# Shaping a nanobody against a PhoP family regulator

The target is a bacterial PhoP family transcriptional regulator.

Target sequence: MSLSPTEFTLLRYFVINAGTVLSKPKILDHVWRYDFGGDVNVVESYVSYLRRKIDTGEKRLLHTLRGVGYVLREPR

Starting nanobody, numbered sequentially along the chain: QVQLVETGGGLVQPGGSLKLSCAASGSISRIYIMGWYRQAPGKQRELVATMFLNGLIASEDSVKGRFTISRDNAKNTVYLQMNSLKPEDTAVYYCNALIRSGPGSEYWGQGTQVTVSS

Structure prediction before any mutation:
Amino acid sequence: MSLSPTEFTLLRYFVINAGTVLSKPKILDHVWRYDFGGDVNVVESYVSYLRRKIDTGEKRLLHTLRGVGYVLREPR
Amino acid sequence: QVQLVETGGGLVQPGGSLKLSCAASGSISRIYIMGWYRQAPGKQRELVATMFLNGLIASEDSVKGRFTISRDNAKNTVYLQMNSLKPEDTAVYYCNALIRSGPGSEYWGQGTQVTVSS
């Protein structure tokens, strides 16, 4: 299984900021160029794609904080 | 402190092979991402191949099928097997690691020259 360039950019951003909650607008600005018709919904799609690839085992790394954003952190 | 040391660069003819090694040493708890970037003269640094701790690989399309990344987690070492080398692969190859610390920590090696000539 491999990561697309966009998925890797997203993963890298989460890893660099591990433990810090990242808002959808912040993720959008970092990973995507300004507004080719994108909005925060593209962030949700790519987080879902990434989650399917990195959270396939017993340990979940990528967490949703509803109304706030996303964070990459190790369980316990 | 973490240090990354690359080895294995050199001069090779087109069609040849090289294997790069990068060993991480120092106070290392967890390496999330480890891999290789390259920078050719007059160009920006670009991803070559990298591996996430669960084995997921991201690589540049132009090297797929020719370059193979592997990791030895016990030795904190990443390898890049480069086959079917072309002149356009000529660059300084840099090891990069994202290692767990309080805030995420990024480390770079000093680079190793790969030259594919003729």

Every structure and binding effect described here is computed, not measured.

## The CDR loops and the target's helices

Q: Is F52L with L56A predicted to undermine what the starting design does well?

A: Yes, it undermines it. In CDR2, F52 packs against target L11, I54 and L61, and L56 against target M1, L3 and K53. Smaller side chains may leave these surfaces poorly covered, but the variant has no reliable pose to inspect.

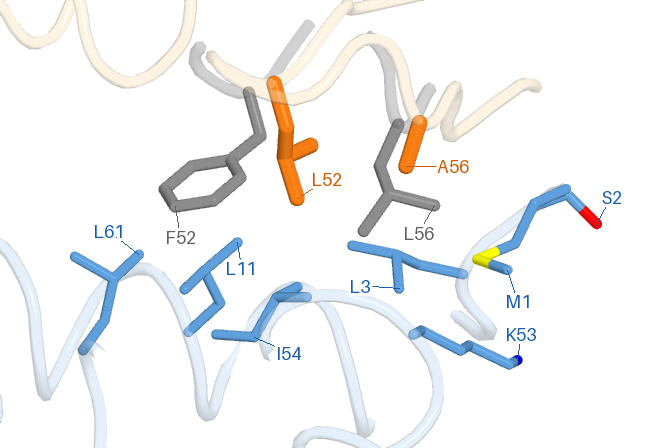
F52L and L56A near target L3, L11 and I54, with old side chains gray, new ones orange and target residues blue. These views use one predicted model apiece and draw its polar contacts as dashes; the text counts only contacts that most of the models share.

Q: Does predicted binding get worse or better with Y32F and I33Y?

A: Much worse, with no dependable pose. In CDR1, Y32 hydrogen-bonds to target E74, which phenylalanine cannot do. I33 nestles against target F8, L11 and V15, where tyrosine may be too bulky.

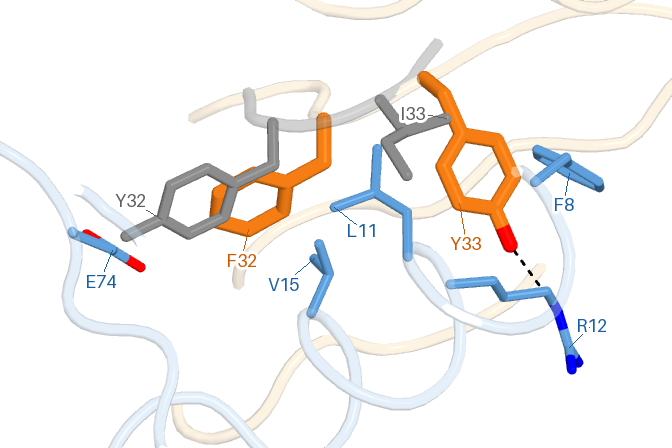
Y32F and I33Y near target F8, V15 and E74.

Q: Is the L98I variant modelled as a stronger binder or a weaker one?

A: A stronger one, and it becomes the incumbent. Both CDR3 side chains touch target R12, V15 and I16. Binder G104 gains a backbone hydrogen bond with target V15 while I33 leaves target L11, suggesting that the loops settle differently.

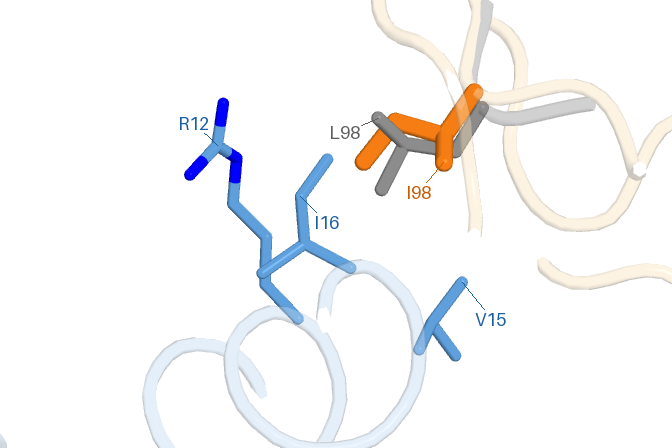
L98I beside target R12, V15 and I16.

Q: Is T50D with F52N expected to undermine the incumbent?

A: Yes, severely, and no convincing pose emerges. T50 rests on target F8, and F52 on the neighboring hydrophobic patch. A charge and an amide probably suit these oily surfaces poorly.

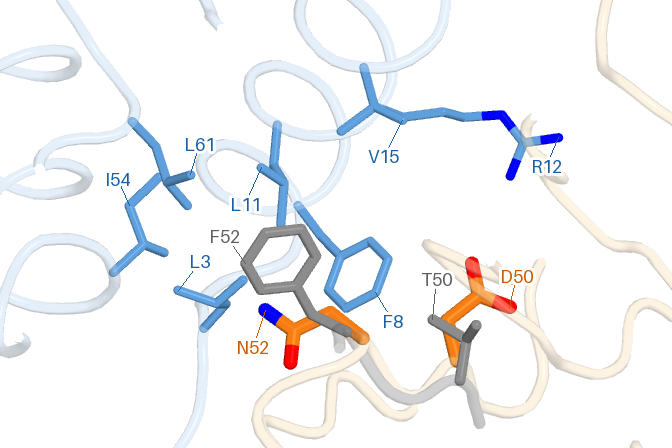
F52N and T50D near target F8, L11 and I54.

Q: Does binding get worse or better with N54Y and G102K?

A: Far worse, by prediction. Binder N54's hydrogen bond to the target K53 backbone gives way to tyrosine packing on target L61 and P75. In CDR3, G102 grazes target A18, whereas lysine finds no lasting partner. The pose shifts, taking I33 off target F8 and F52 off target I54 and L61.

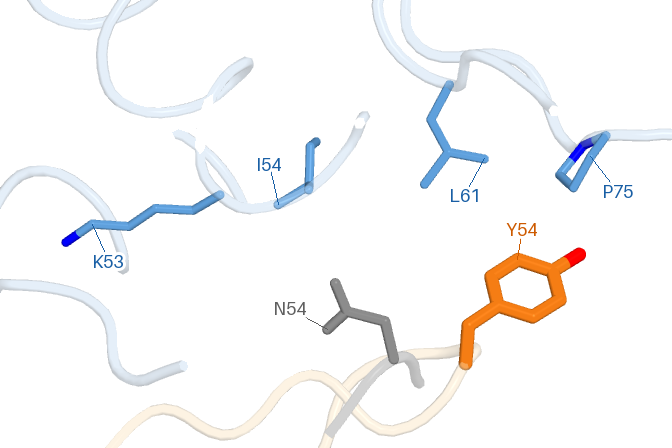
N54Y near target K53, L61 and P75.

## The patch from target V15 to L61 and E74

Q: Which better describes the Y32L variant in prediction, stronger or weaker?

A: Much weaker. Tyrosine touches target V15 and E74, while leucine reaches only V15. I33 loses target F8, and F52 trades target I54 and L61 for L3 and F8. In this setting, the ring may help position both loops.

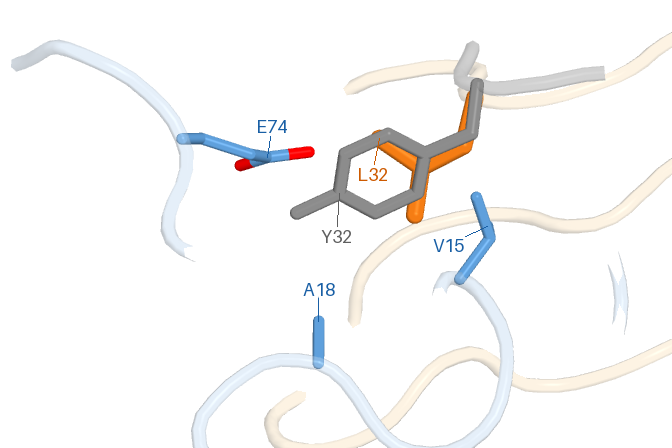
Y32L near target V15, A18 and E74.

Q: Is L53Y predicted to undermine the incumbent?

A: No, it keeps pace, though it is not kept. Binder L53 only brushes target E74, while tyrosine leans on target L61. This CDR2 position appears to have room for a ring without profiting from it.

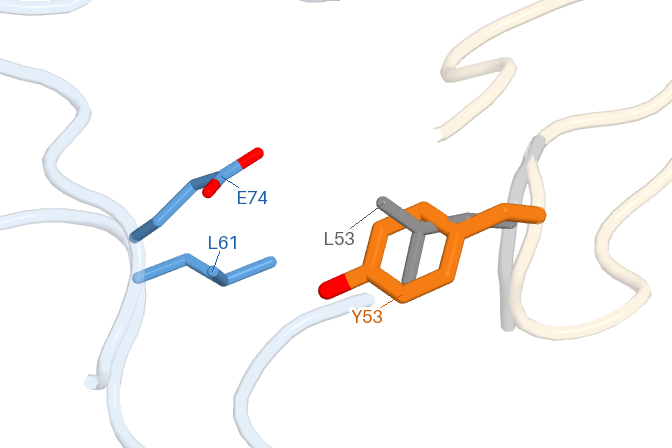
L53Y near target L61 and E74.

Q: Does modelled binding get worse or better with F52Y and L56Q?

A: Much worse. Y52 keeps the old contacts. Q56 loses target I54 and hydrogen-bonds to the target K53 backbone, as binder N54 gives up that bond. Added polarity may be costly here, but neither replacement is isolated.

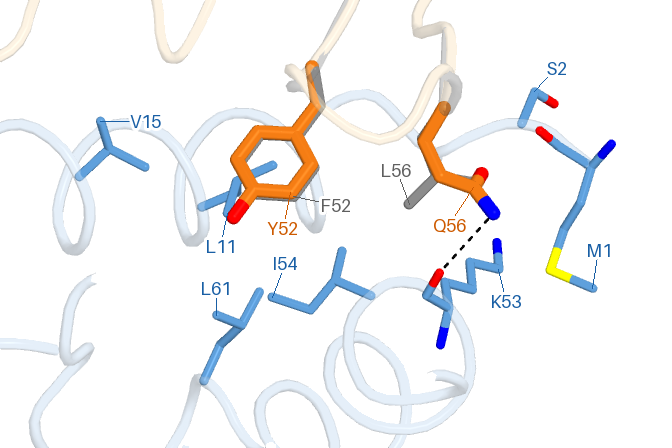
L56Q and F52Y near target M1, L11, K53 and I54.

Q: Is the T50V and L53Y variant expected to be stronger or weaker?

A: Weaker. V50 still touches target F8 and Y53 again reaches target L61, but N54's bond to target K53 disappears. L53Y alone is neutral, which points to T50V; perhaps the threonine hydroxyl helps hold CDR2 in shape.

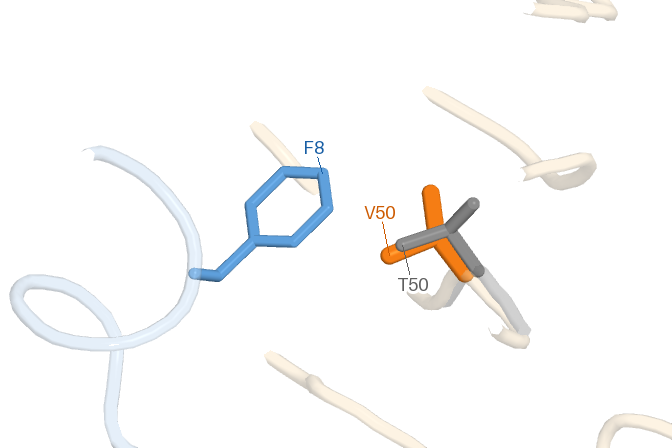
T50V beside target F8.

Q: Is Y32L with P103D predicted to undermine the incumbent?

A: Yes, badly. L32 retains target V15 and E74, but aspartate loses the proline's contact with target N17. Despite gains at binder A58 and R100, I33 leaves target F8, F52 leaves target I54, and N54 loses its backbone partner. The pattern partly echoes Y32L alone.

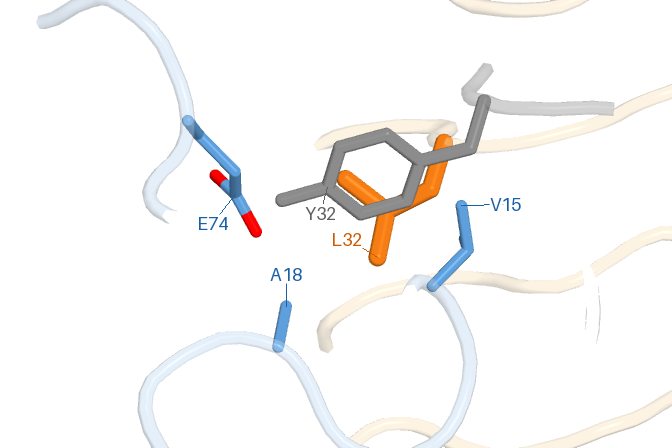
Y32L beside target V15, A18 and E74.

Q: Does binding get worse or better with L53A?

A: Far worse, most likely. Only a glancing touch on target E74 goes directly, yet N54 and G104 both lose their hydrogen bonds to the target backbone. Since tyrosine is tolerated, bulk here may support the loop's shape.

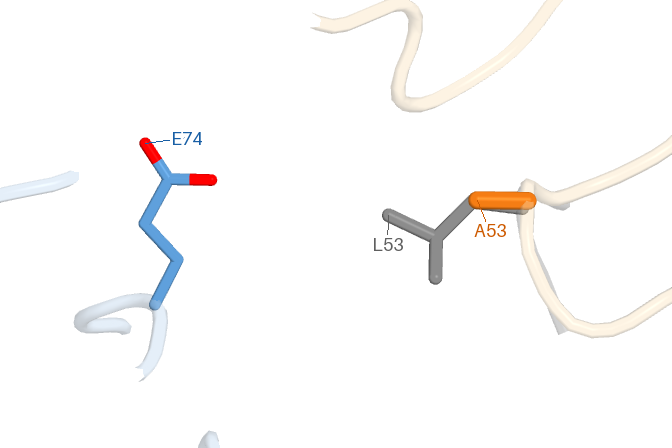
L53A near target E74.

Q: Is the F52E variant modelled as stronger or weaker?

A: Much weaker. Of target L11, I54 and L61, glutamate keeps only L11, and N54 loses its hydrogen bond. Placing a carboxylate among hydrocarbons probably costs it water with little in return.

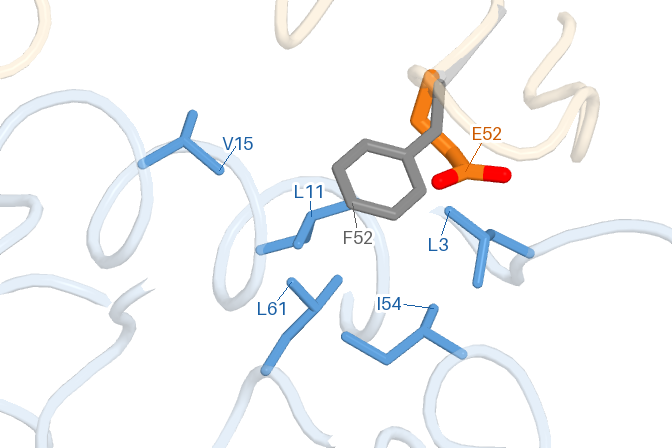
F52E among target L11, I54 and L61.

## Target R12, I16 and the N-terminus

Q: Is I33G with E106Q expected to undermine the incumbent?

A: Yes, greatly, leaving no trustworthy pose. Glycine removes a side chain lying against target F8, R12 and V15. Glutamine removes the charge behind CDR3's salt bridge to target R12. Either loss could matter.

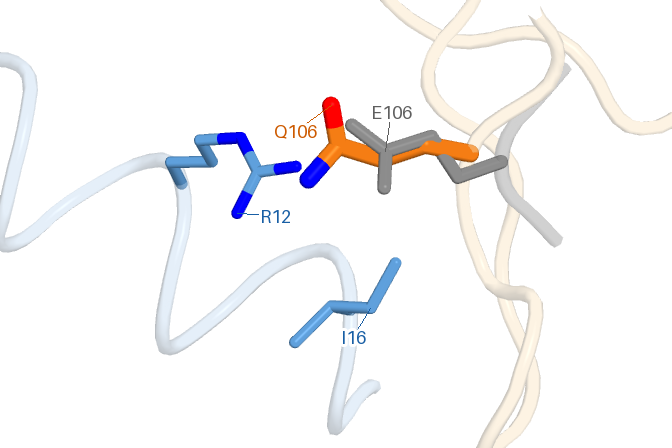
E106Q near target R12 and I16, laid onto the earlier design's pose.

Q: Does binding get worse or better with L56V and G104V?

A: Better, most likely, and this variant becomes the incumbent. V56 keeps target M1 and L3, exchanging target K53 and I54 for S2. V104 swaps glycine's backbone bond to target V15 for packing on I16, and F52 gains V15. Better hydrophobic fit is plausible, though the credit cannot be divided.

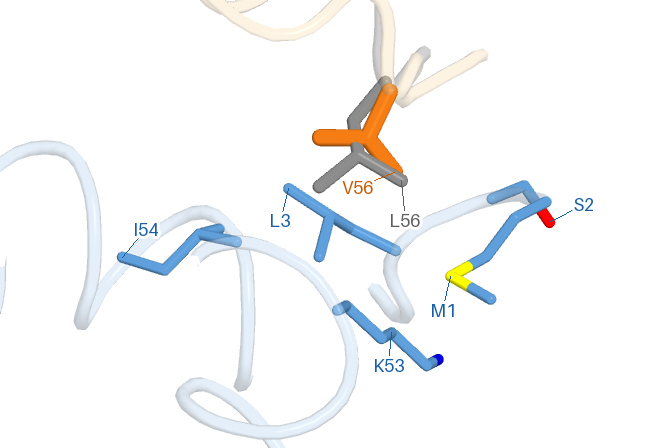
L56V near target M1, S2, L3, K53 and I54.

Q: Is the N54Y and A58S variant predicted to be stronger or weaker?

A: Weaker. Tyrosine trades hydrogen bonds to the backbone of target K53 and I54 for contact with L61. S58 stays on target F8, as alanine does, while V56 loses target S2. Both N54Y variants suffer, hinting that a ring is a poor substitute for the amide.

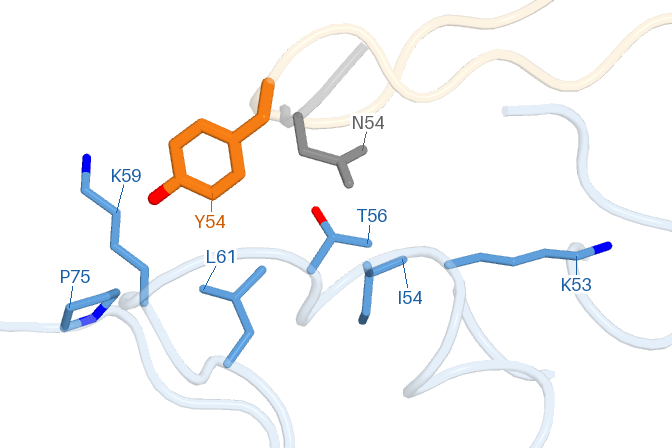
N54Y near target K53, I54 and L61.

## The target's C-terminal loop and helical face

Q: Is Y32L with I98L predicted to undermine the incumbent?

A: No, it builds on it and takes its place. L32 keeps target V15 and E74 without tyrosine's hydrogen bond, and the restored L98 keeps target R12 and V15 but not I16. Binder R30 gains hydrogen bonds to the backbone of target P75 and R76, and V104 adds target V15. Y32L's earlier setbacks suggest that its effect depends on its company, now including V56, L98 and V104.

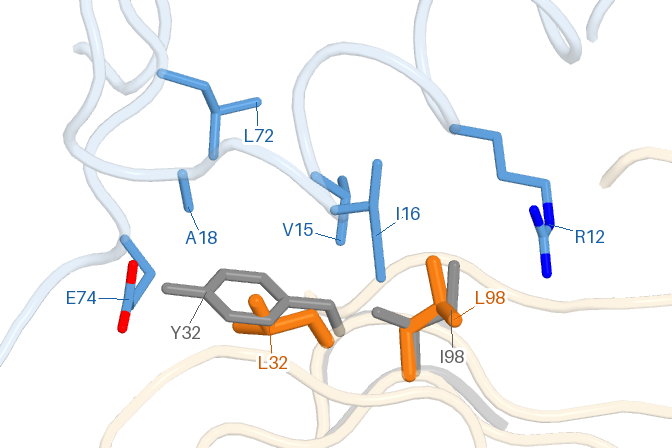
Y32L and I98L near target R12, V15, I16 and E74.

Q: Does binding get worse or better with N54S and I57V?

A: Most likely neither, so the incumbent stays. Serine loses the bonds to target K53 and I54 and only skims I54 and L61, while F52 gains target L72. V57 preserves the backbone pairing with target L3. Those N54 bonds thus seem dispensable here, and tyrosine's trouble may be its size.

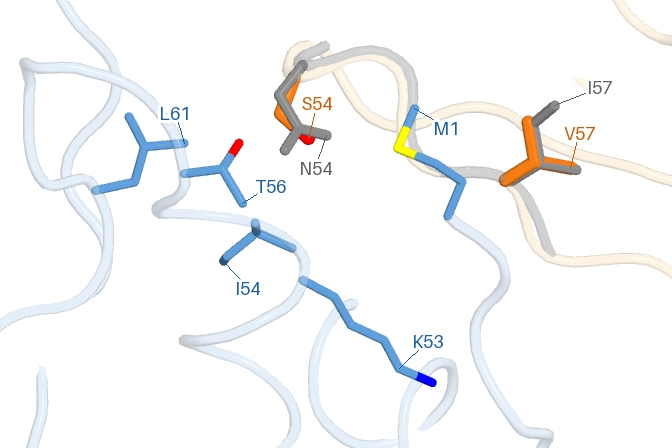
I57V and N54S near target M1, K53, I54 and L61.

Q: Is the I33Y and S105M variant expected to be stronger or weaker?

A: Far weaker, with no reliable pose. I33 fits against target F8, L11 and V15, whereas S105 in CDR3 hardly meets target I16. Crowding by tyrosine is the likelier cause, although I33Y never appears alone.

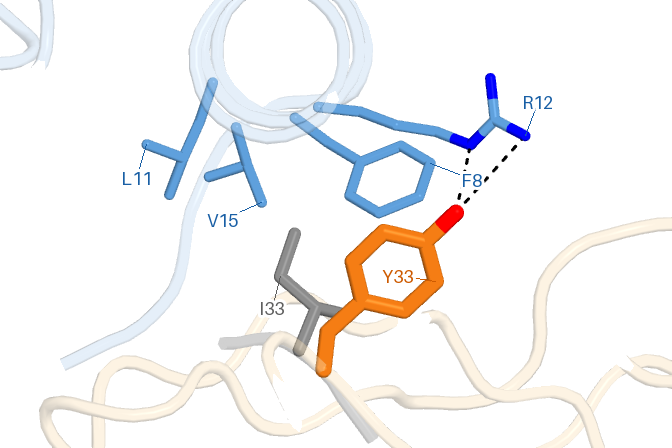
I33Y near target F8, L11, R12 and V15.

Q: Is R30I with L32H predicted to undermine the incumbent?

A: Yes, it undermines it. Isoleucine touches target E74 but cannot make arginine's bonds to target P75 and R76. H32 keeps leucine's contacts and adds a hydrogen bond to E74. I33 gains target R12 while F52 loses V15. The gains apparently fail to repay the losses.

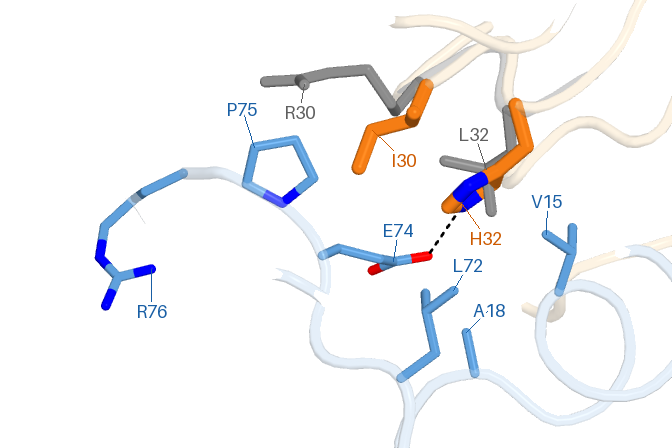
L32H and R30I near target V15, E74, P75 and R76.

## What the target wants

The best design carries Y32L, L56V and G104V. It has a confidently modelled interface and is predicted to bind far better than the start.

Its sequence: QVQLVETGGGLVQPGGSLKLSCAASGSISRILIMGWYRQAPGKQRELVATMFLNGVIASEDSVKGRFTISRDNAKNTVYLQMNSLKPEDTAVYYCNALIRSGPVSEYWGQGTQVTVSS

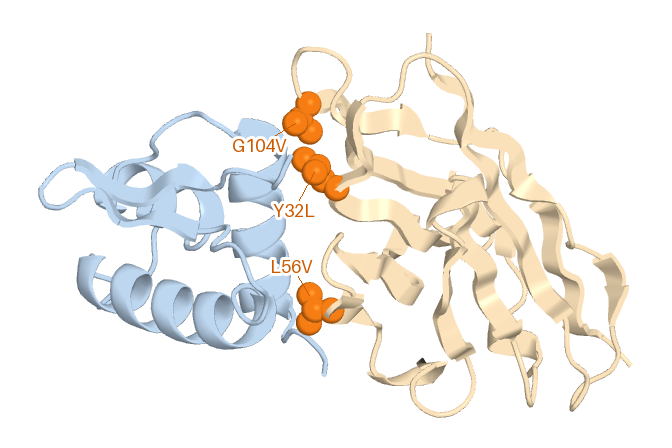
The final complex, with the target pale blue, the binder pale orange and changed side chains as orange spheres.

The predictions favor a hydrophobic center, with binder I33 against target F8, L11 and V15, and F52 across target L11, V15, I54 and L61. Binder L47, T50 and A58 also cover F8. Aliphatic side chains suit binder positions 32, 56, 98 and 104, provided they are judged in combination.

Around that center, the favored design pairs binder R100 with target E74 and E106 with target R12. R30 bonds to the target's C-terminal backbone, and I57 pairs with the backbone of target L3. Binder position 53 seems to need bulk, and 54 a compact polar residue.

The predictions discourage charge or polarity at binder position 52, replacing T50, alanine at 53, tyrosine at 33 or 54, and glycine at 33, though much of this evidence comes from paired replacements.